Interviewer: What surface does this nanobody cover on its target, a bacterial Smr domain-containing protein?

The target sequence is: MRLDLHGFSIHDAWRFFHQWVQEAQKDNTVKSVTVVTGQGQIYDELPRWCENMSFVRTVQPHFGRGAYQINFYKNRRV

The starting nanobody is: QVQLQESGGGLVQAGGSLRLSCAASGRTSSIDSMGWFRQAPGKEREFVATVDRFGIGTVYADFVKGRFTLSRDNAKNMVYLQMNSLKPEDTAVYYCGAALTFNRGSRTEYYDYWGQGTQVTVSS

Co-folded model of the target and the binder:
């Protein structure tokens, strides 16, 4: 499952990411998602956006700079 | 393996309305985004609108804002394009596309599957 935030303003990227990842994590069969950010401000901010998300286990750079893999905990409340 | 089938095209007078439908079948659980493109003779395929799998983001090309409305019914694996206030310039073959990744971009390369197209003709 992938989300591409290219072409978003930072504010729109934050809003869509927050809503999208909350929906994605509701499916307990989804263990991780890939988020393409580009190499600018969205990339720099995305780990901070995840800090208050209790269902996020780890946030790892993916394909170098430009994307993240976000891993979820196995057992999640919806 | 996803198959897409468009319907609802036809001939309409300027100012009229049409509703396009796109039915997805096959491995539809893998689809994130569904959208519409169009192609007039002698032109490249042009982005019209797209929506994510959760229905929380809908993006329209600037030229169709306010006239077209995209909607999605995941229970039926359908997307719909309601086209109002049609102009002769809207005459084109309209293609449904599906992508494994949600993207707000207008690039055809983001779409993994395409339908056969449905003709829309707007007479003056």
């Amino acid at each position: 499952m992938r989300l591409d935030l290219h072409g978003f303003s930072i504010h729109d990227a934050w809003r869509f990411f927050h809503q999208w990842v909350q929906e994605a994590q509701k499916d307990n069969t989804v263990k991780s998602v890939t988020v393409v950010t580009g190499q600018g401000q969205i990339y720099d901010e995305l780990p901070r956006w995840c800090e208050n998300m209790s269902f996020v286990r780890t946030v790892q750079p993916h394909f170098g700079r430009g994307a993240y893999q976000i891993n979820f905990y196995k057992n999640r409340r919806v | 393996q996803v198959q897409l089938q468009e319907s609802g095209g036809g001939l309409v007078q300027a100012g009229g309305s049409l509703r396009l439908s796109c039915a997805a079948s096959g491995r539809t659980s893998s689809i994130d985004s569904m959208g519409w493109f169009r192609q007039a003779p002698g032109k490249e395929r042009e982005f019209v609108a797209t929506v994510d799998r959760f229905g929380i983001g809908t993006v329209y090309a600037d030229f169709v804002k306010g006239r077209f409305t995209l909607s999605r019914d995941n229970a039926k694996n359908m997307v719909y394009l309601q086209m109002n206030s049609l102009k002769p310039e809207d005459t084109a073959v309209y293609y449904c596309g599906a992508a494994l990744t949600f993207n707000r971009g207008s690039r055809t390369e983001y779409y993994d599957y395409w339908g056969q197209g449905t003709q829309v003709t707007v007479s003056s």

Designer: It covers the N-terminal strand, a nearby loop and one face of a helix. Numbering runs sequentially along each chain, with no antibody scheme. The binder's CDR3 lies along the strand, while CDR2 meets the helix around target Trp20. All structures and binding effects here come from predicted complexes, not measurements.

Interviewer: What happens with Arg53→Lys in CDR2 and Arg104→Tyr in CDR3?

Designer: Computed binding goes down. In the starting design, Arg53 rests against target Met1, and Arg104 lies on target Phe8 while forming a salt bridge with Asp12. The mutant cannot be placed reliably, so its own contacts are unknown.

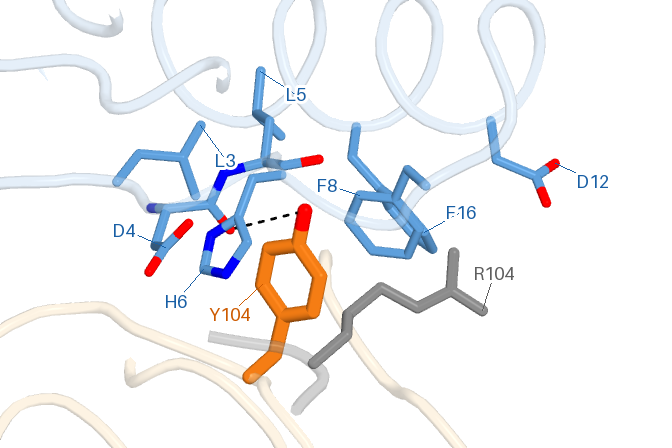
Arg104→Tyr near target Phe8 and Asp12, with the old side chain gray, the new one orange and target residues blue. Dashes in these pictures mark polar contacts in a single prediction; some don't hold up in repeat predictions, and the text doesn't count them.

Interviewer: And Ile56→Asn in CDR2 with Tyr110→Ala in CDR3?

Designer: This mutant ranks lower than the start, still the current lead. Ile56 covers target Gln19 and Trp20, whereas Tyr110 has no stable partner. Polar asparagine may suit that patch poorly, though no dependable model confirms it.

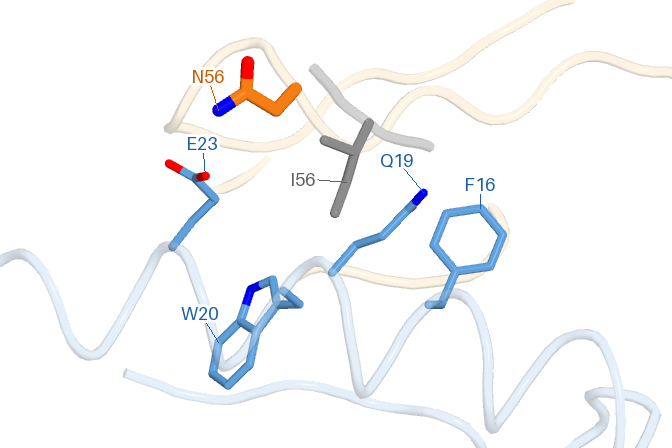
Ile56→Asn beside target Gln19 and Trp20.

Interviewer: What about Asp32→Glu in CDR1 with Arg104→Leu?

Designer: It also ranks lower. Asp32 only grazes target Met1, Arg2 and Trp20. Leucine cannot reproduce arginine's salt bridge, but the mutant's placement is uncertain, and either mutation could be responsible.

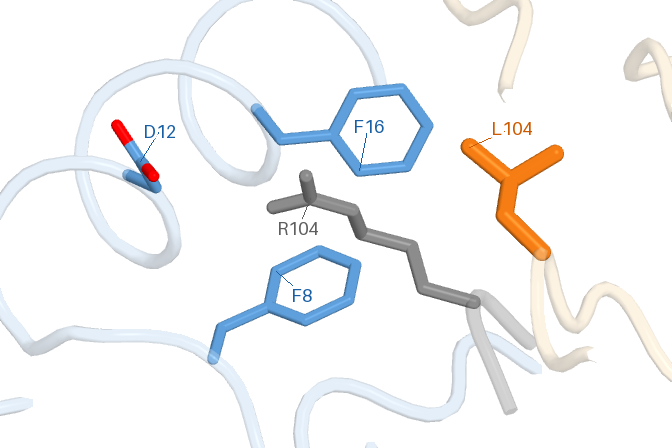
Arg104→Leu near target Phe8, Asp12 and Phe16.

Interviewer: How does Arg104→Phe fare with Tyr110→Val?

Designer: Computed binding drops. Phenylalanine could in principle stack against target Phe8, at the cost of the charge pairing with Asp12, but no trustworthy arrangement emerges to show that.

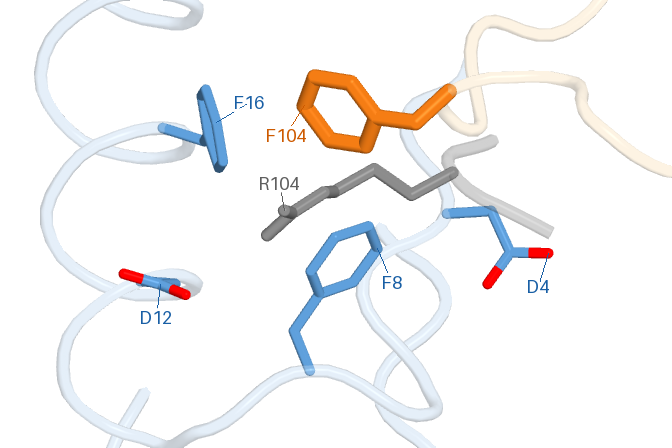
Arg104→Phe near target Phe8 and Asp12.

Interviewer: And Leu100→Gly in CDR3 with Arg104→Tyr?

Designer: The ranking is about unchanged, so the current lead stays. Glycine gives up leucine's faint contact with target Arg2. Tyr104 still lies on target Phe8, without the salt bridge. That bridge therefore looks dispensable here, and its loss alone is unlikely to explain the earlier drops.

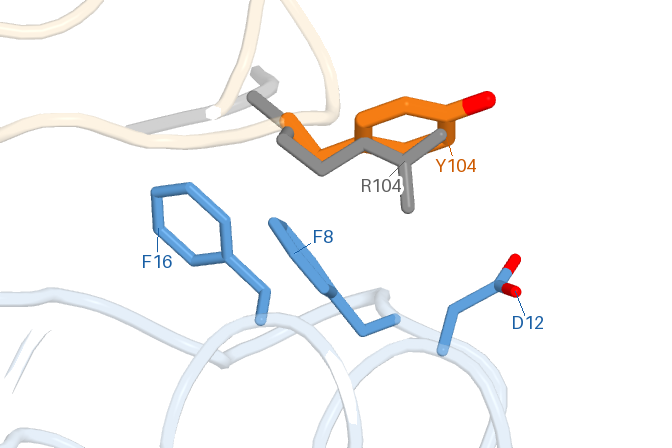
Arg104→Tyr with target Phe8, Asp12 and Phe16.

Interviewer: What do Phe54→Asn and Ile56→Val do in CDR2?

Designer: They send computed binding down. Phe54 nestles among target Met1, Trp20, Glu23 and Ala24, with Ile56 alongside. The new geometry is unresolved, but both replacements are smaller and probably cover less of this partly hydrophobic surface.

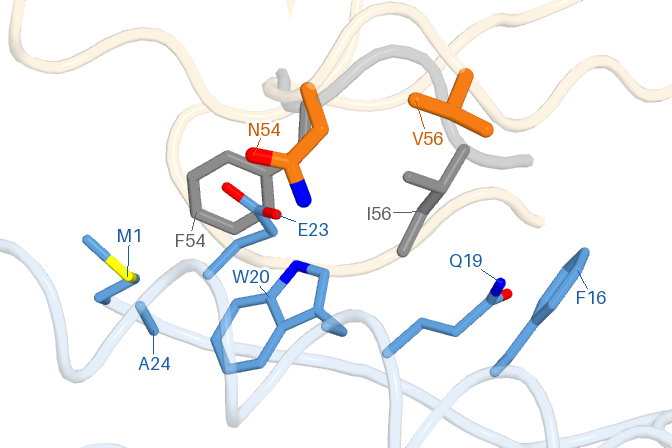
Phe54→Asn and Ile56→Val, overlaid on the earlier pose, near target Gln19, Trp20 and Glu23.

Interviewer: What about Phe102→Trp and Arg104→Met in CDR3?

Designer: That pair ranks lower. Phe102 makes backbone hydrogen bonds with target Arg2 and Asp4, as neighbouring strands do, and contacts Leu3 and Phe16. A bulkier ring might disturb that pairing, but Arg104 changes too, and the mutant has no reliable structure.

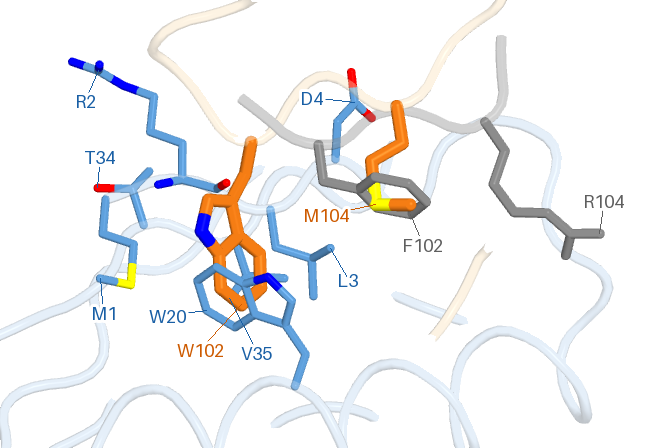
Phe102→Trp and Arg104→Met, overlaid on the earlier pose, with target Arg2, Leu3 and Asp4.

Interviewer: And Leu100→Arg with Asn103→Ser, in the same loop?

Designer: Computed binding goes up sharply, and this becomes the current lead. Local contacts hardly explain it: position 100 still just brushes target Arg2, and 103 still sits against Asp4. Elsewhere, binder Tyr110 now leans on Asp4 and hydrogen-bonds to it. The loop may settle better, but neither mutation can be credited alone.

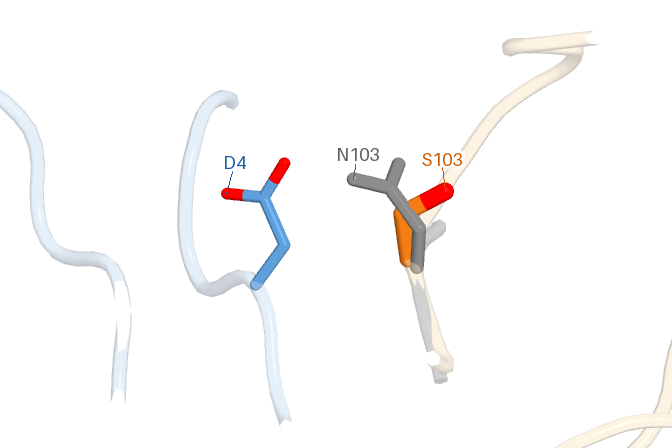
Asn103→Ser beside target Asp4.

Interviewer: From that lead, what do Phe54→Val and Tyr110→Arg give?

Designer: A far lower rank. They remove both the ring against target Trp20 and the tyrosine bonded to Asp4. Valine may be too short to fill the ring's place, although the new contacts cannot be established.

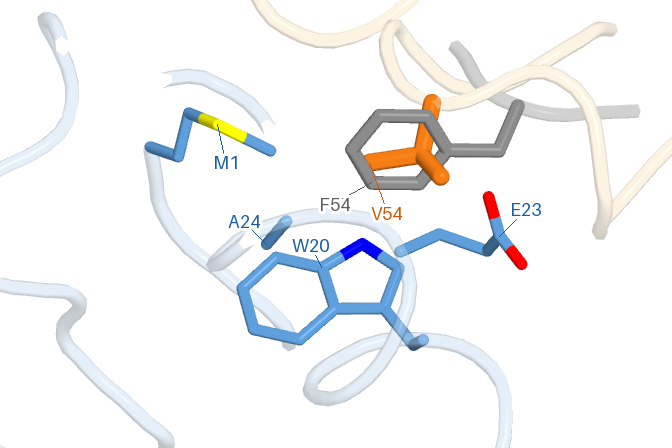
Phe54→Val among target Met1, Trp20, Glu23 and Ala24.

Interviewer: How about Arg104→Asp and Arg107→Val in CDR3?

Designer: Computed binding falls steeply. Arg104 engages target Phe8 and Asp12, and Arg107 skims Asp4. Removing positive charges and adding a negative one near these aspartates plausibly causes repulsion, though there is no firm model to check.

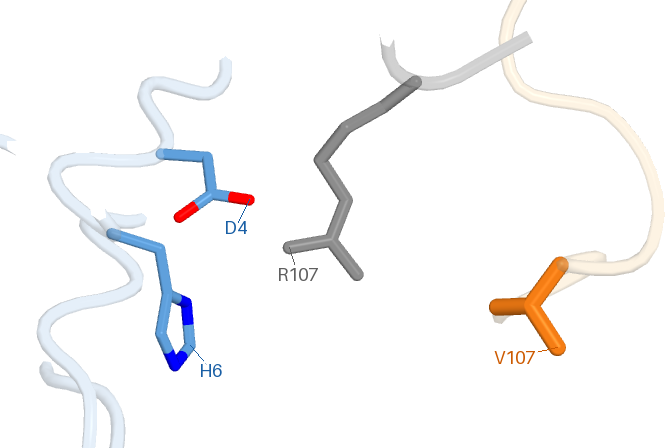
Arg107→Val, overlaid on the earlier pose, near target Asp4 and His6.

Interviewer: And Phe54→Gly with Phe102→Thr?

Designer: The mutant ranks far lower and finds no convincing position. The rings facing target Trp20 and Phe16 disappear together, which probably strips much of the hydrophobic contact from both binder loops.

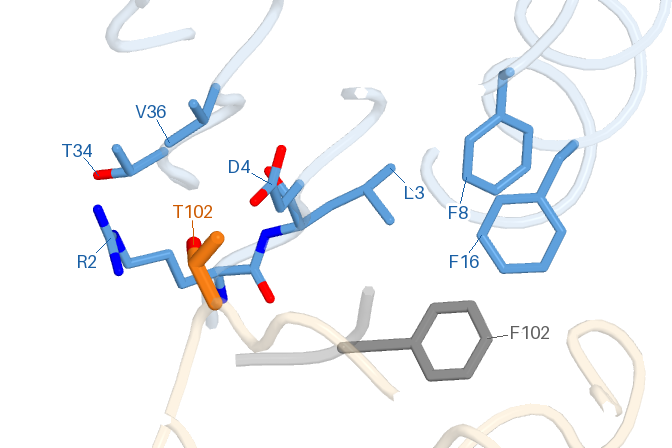
Phe102→Thr, overlaid on the earlier pose, near target Leu3 and Phe16.

Interviewer: What comes of Asp32→Ser and Phe54→Tyr?

Designer: Computed binding goes up, and both join the current lead. Ser32 does what Asp32 does in the preceding lead, touching target Met1 and hydrogen-bonding to the Arg2 backbone. Tyr54 keeps the ring's contacts and adds a hydrogen bond to target Asp27, as its hydroxyl allows. Binder Arg53 gains a salt bridge with Asp27 and a hydrogen bond to Thr29, while Tyr110 retains only its hydrogen bond to Asp4. The new polar network may explain the gain, but the mutations are not separated.

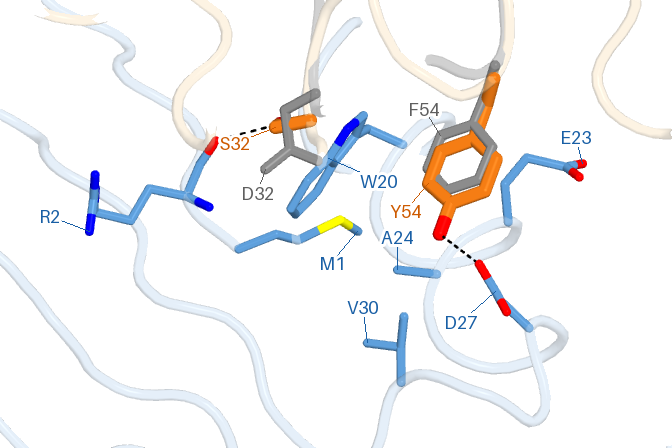
Phe54→Tyr and Asp32→Ser with target Met1, Arg2, Trp20 and Asp27.

Interviewer: And Ser30→Tyr in CDR1 with Tyr54→Asn?

Designer: That ranks far below the current lead. Ser30 scarcely reaches target Met1, while Tyr54 spans the patch from Trp20 to Asp27. The mutant's placement is unclear, but both mutants carrying Asn54 lose ground, suggesting that hydrogen-bonding ability cannot replace the ring.

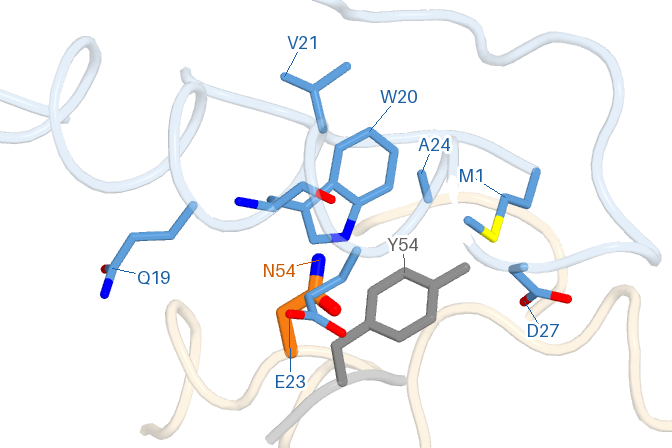
Tyr54→Asn, overlaid on the earlier pose, near target Trp20 and Asp27.

Interviewer: What about Tyr54→Arg with Tyr110→Phe?

Designer: Computed binding goes down a long way. Position 54 loses its ring, and 110 loses the hydroxyl available to target Asp4. Arginine might seem suited to target Glu23 and Asp27, yet no credible complex supports that pairing.

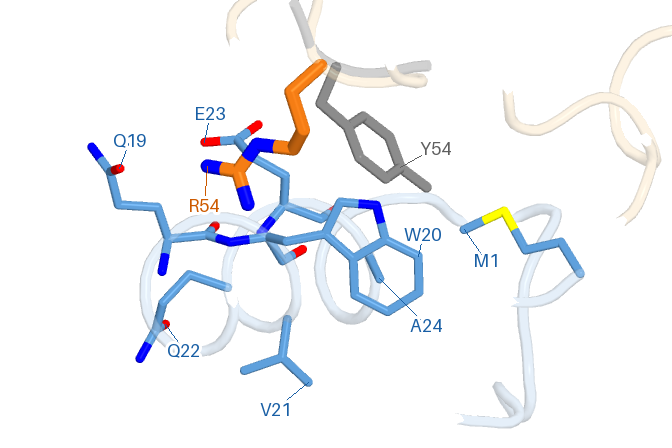
Tyr54→Arg, overlaid on the earlier pose, near target Trp20 and Glu23.

Interviewer: How do Thr101→Gln and Ser103→Gly in CDR3 compare?

Designer: They rank about level and are not kept. Gln101 preserves the contact with target Arg2, while Gly103 hardly meets Asp4. Binder Asp52, Arg53 and Ile56 pick up target Trp20, Val30 and Glu23, respectively. However, Ser32 and Tyr54 leave Met1, and Ser32 loses its bond to Arg2, so gains and losses may cancel.

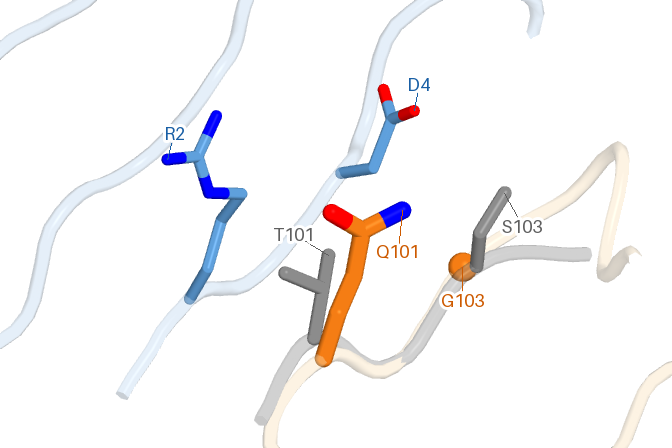
Thr101→Gln and Ser103→Gly beside target Arg2 and Asp4.

Interviewer: And Gly57→Met in CDR2 with Tyr110→Phe?

Designer: This ranks higher and becomes the current lead. Gly57 only grazes target Phe16, whereas methionine's flexible, nonpolar chain lies against both Phe8 and Phe16, a plausible source of the gain. Phe110 loses the bond to target Asp4 and has no lasting contact. Binder Arg53 adds target Val30, while Ser32 and Tyr54 lose Met1. Since Phe110 is tolerated here, its earlier drop more likely reflects Arg54.

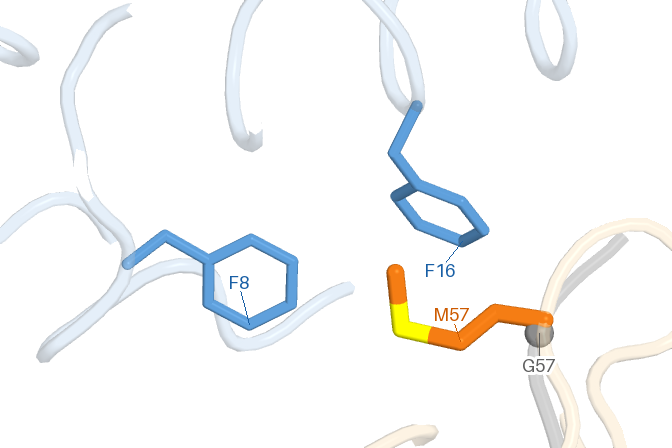
Gly57→Met beside target Phe8 and Phe16.

Interviewer: Which design is best overall?

Designer: This last one, whose computed binding is far above the start's. It carries Asp32→Ser, Phe54→Tyr, Gly57→Met, Leu100→Arg, Asn103→Ser and Tyr110→Phe, and its interface is confidently predicted.

Its sequence is: QVQLQESGGGLVQAGGSLRLSCAASGRTSSISSMGWFRQAPGKEREFVATVDRYGIMTVYADFVKGRFTLSRDNAKNMVYLQMNSLKPEDTAVYYCGAARTFSRGSRTEFYDYWGQGTQVTVSS

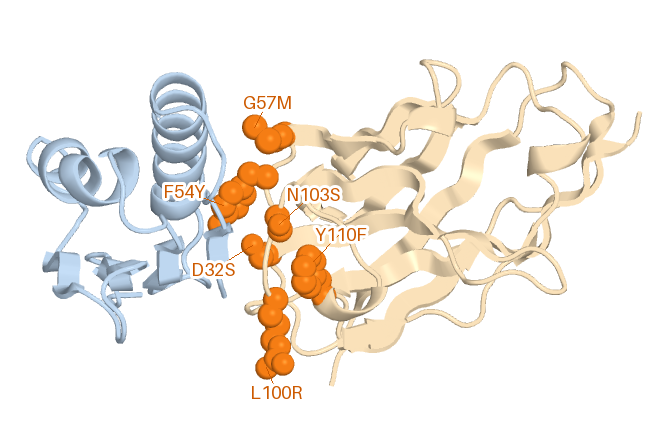
The final complex, with the target pale blue, the binder pale orange and side chains that differ from the start as orange spheres.

Interviewer: So what does this target want from a binder?

Designer: With the caution that every mutation comes paired, the predictions favor an aromatic ring at binder position 54 against target Trp20, preferably tyrosine, which joins Arg53 in bonding to target Asp27. They favor nonpolar side chains at 56 and 57, covering target Phe8, Phe16 and Trp20.

Along the target strand, they favor backbone pairing through binder Arg100 and Phe102, with Ser32 bonding to target Arg2 and Ser103 beside Asp4. Position 104 keeps arginine against target Phe8, though the final model lacks its salt bridge, and position 110 can do without a hydroxyl. They argue against replacing the ring at 54, shrinking 56, resizing 102, or making CDR3 more acidic near the target's aspartates.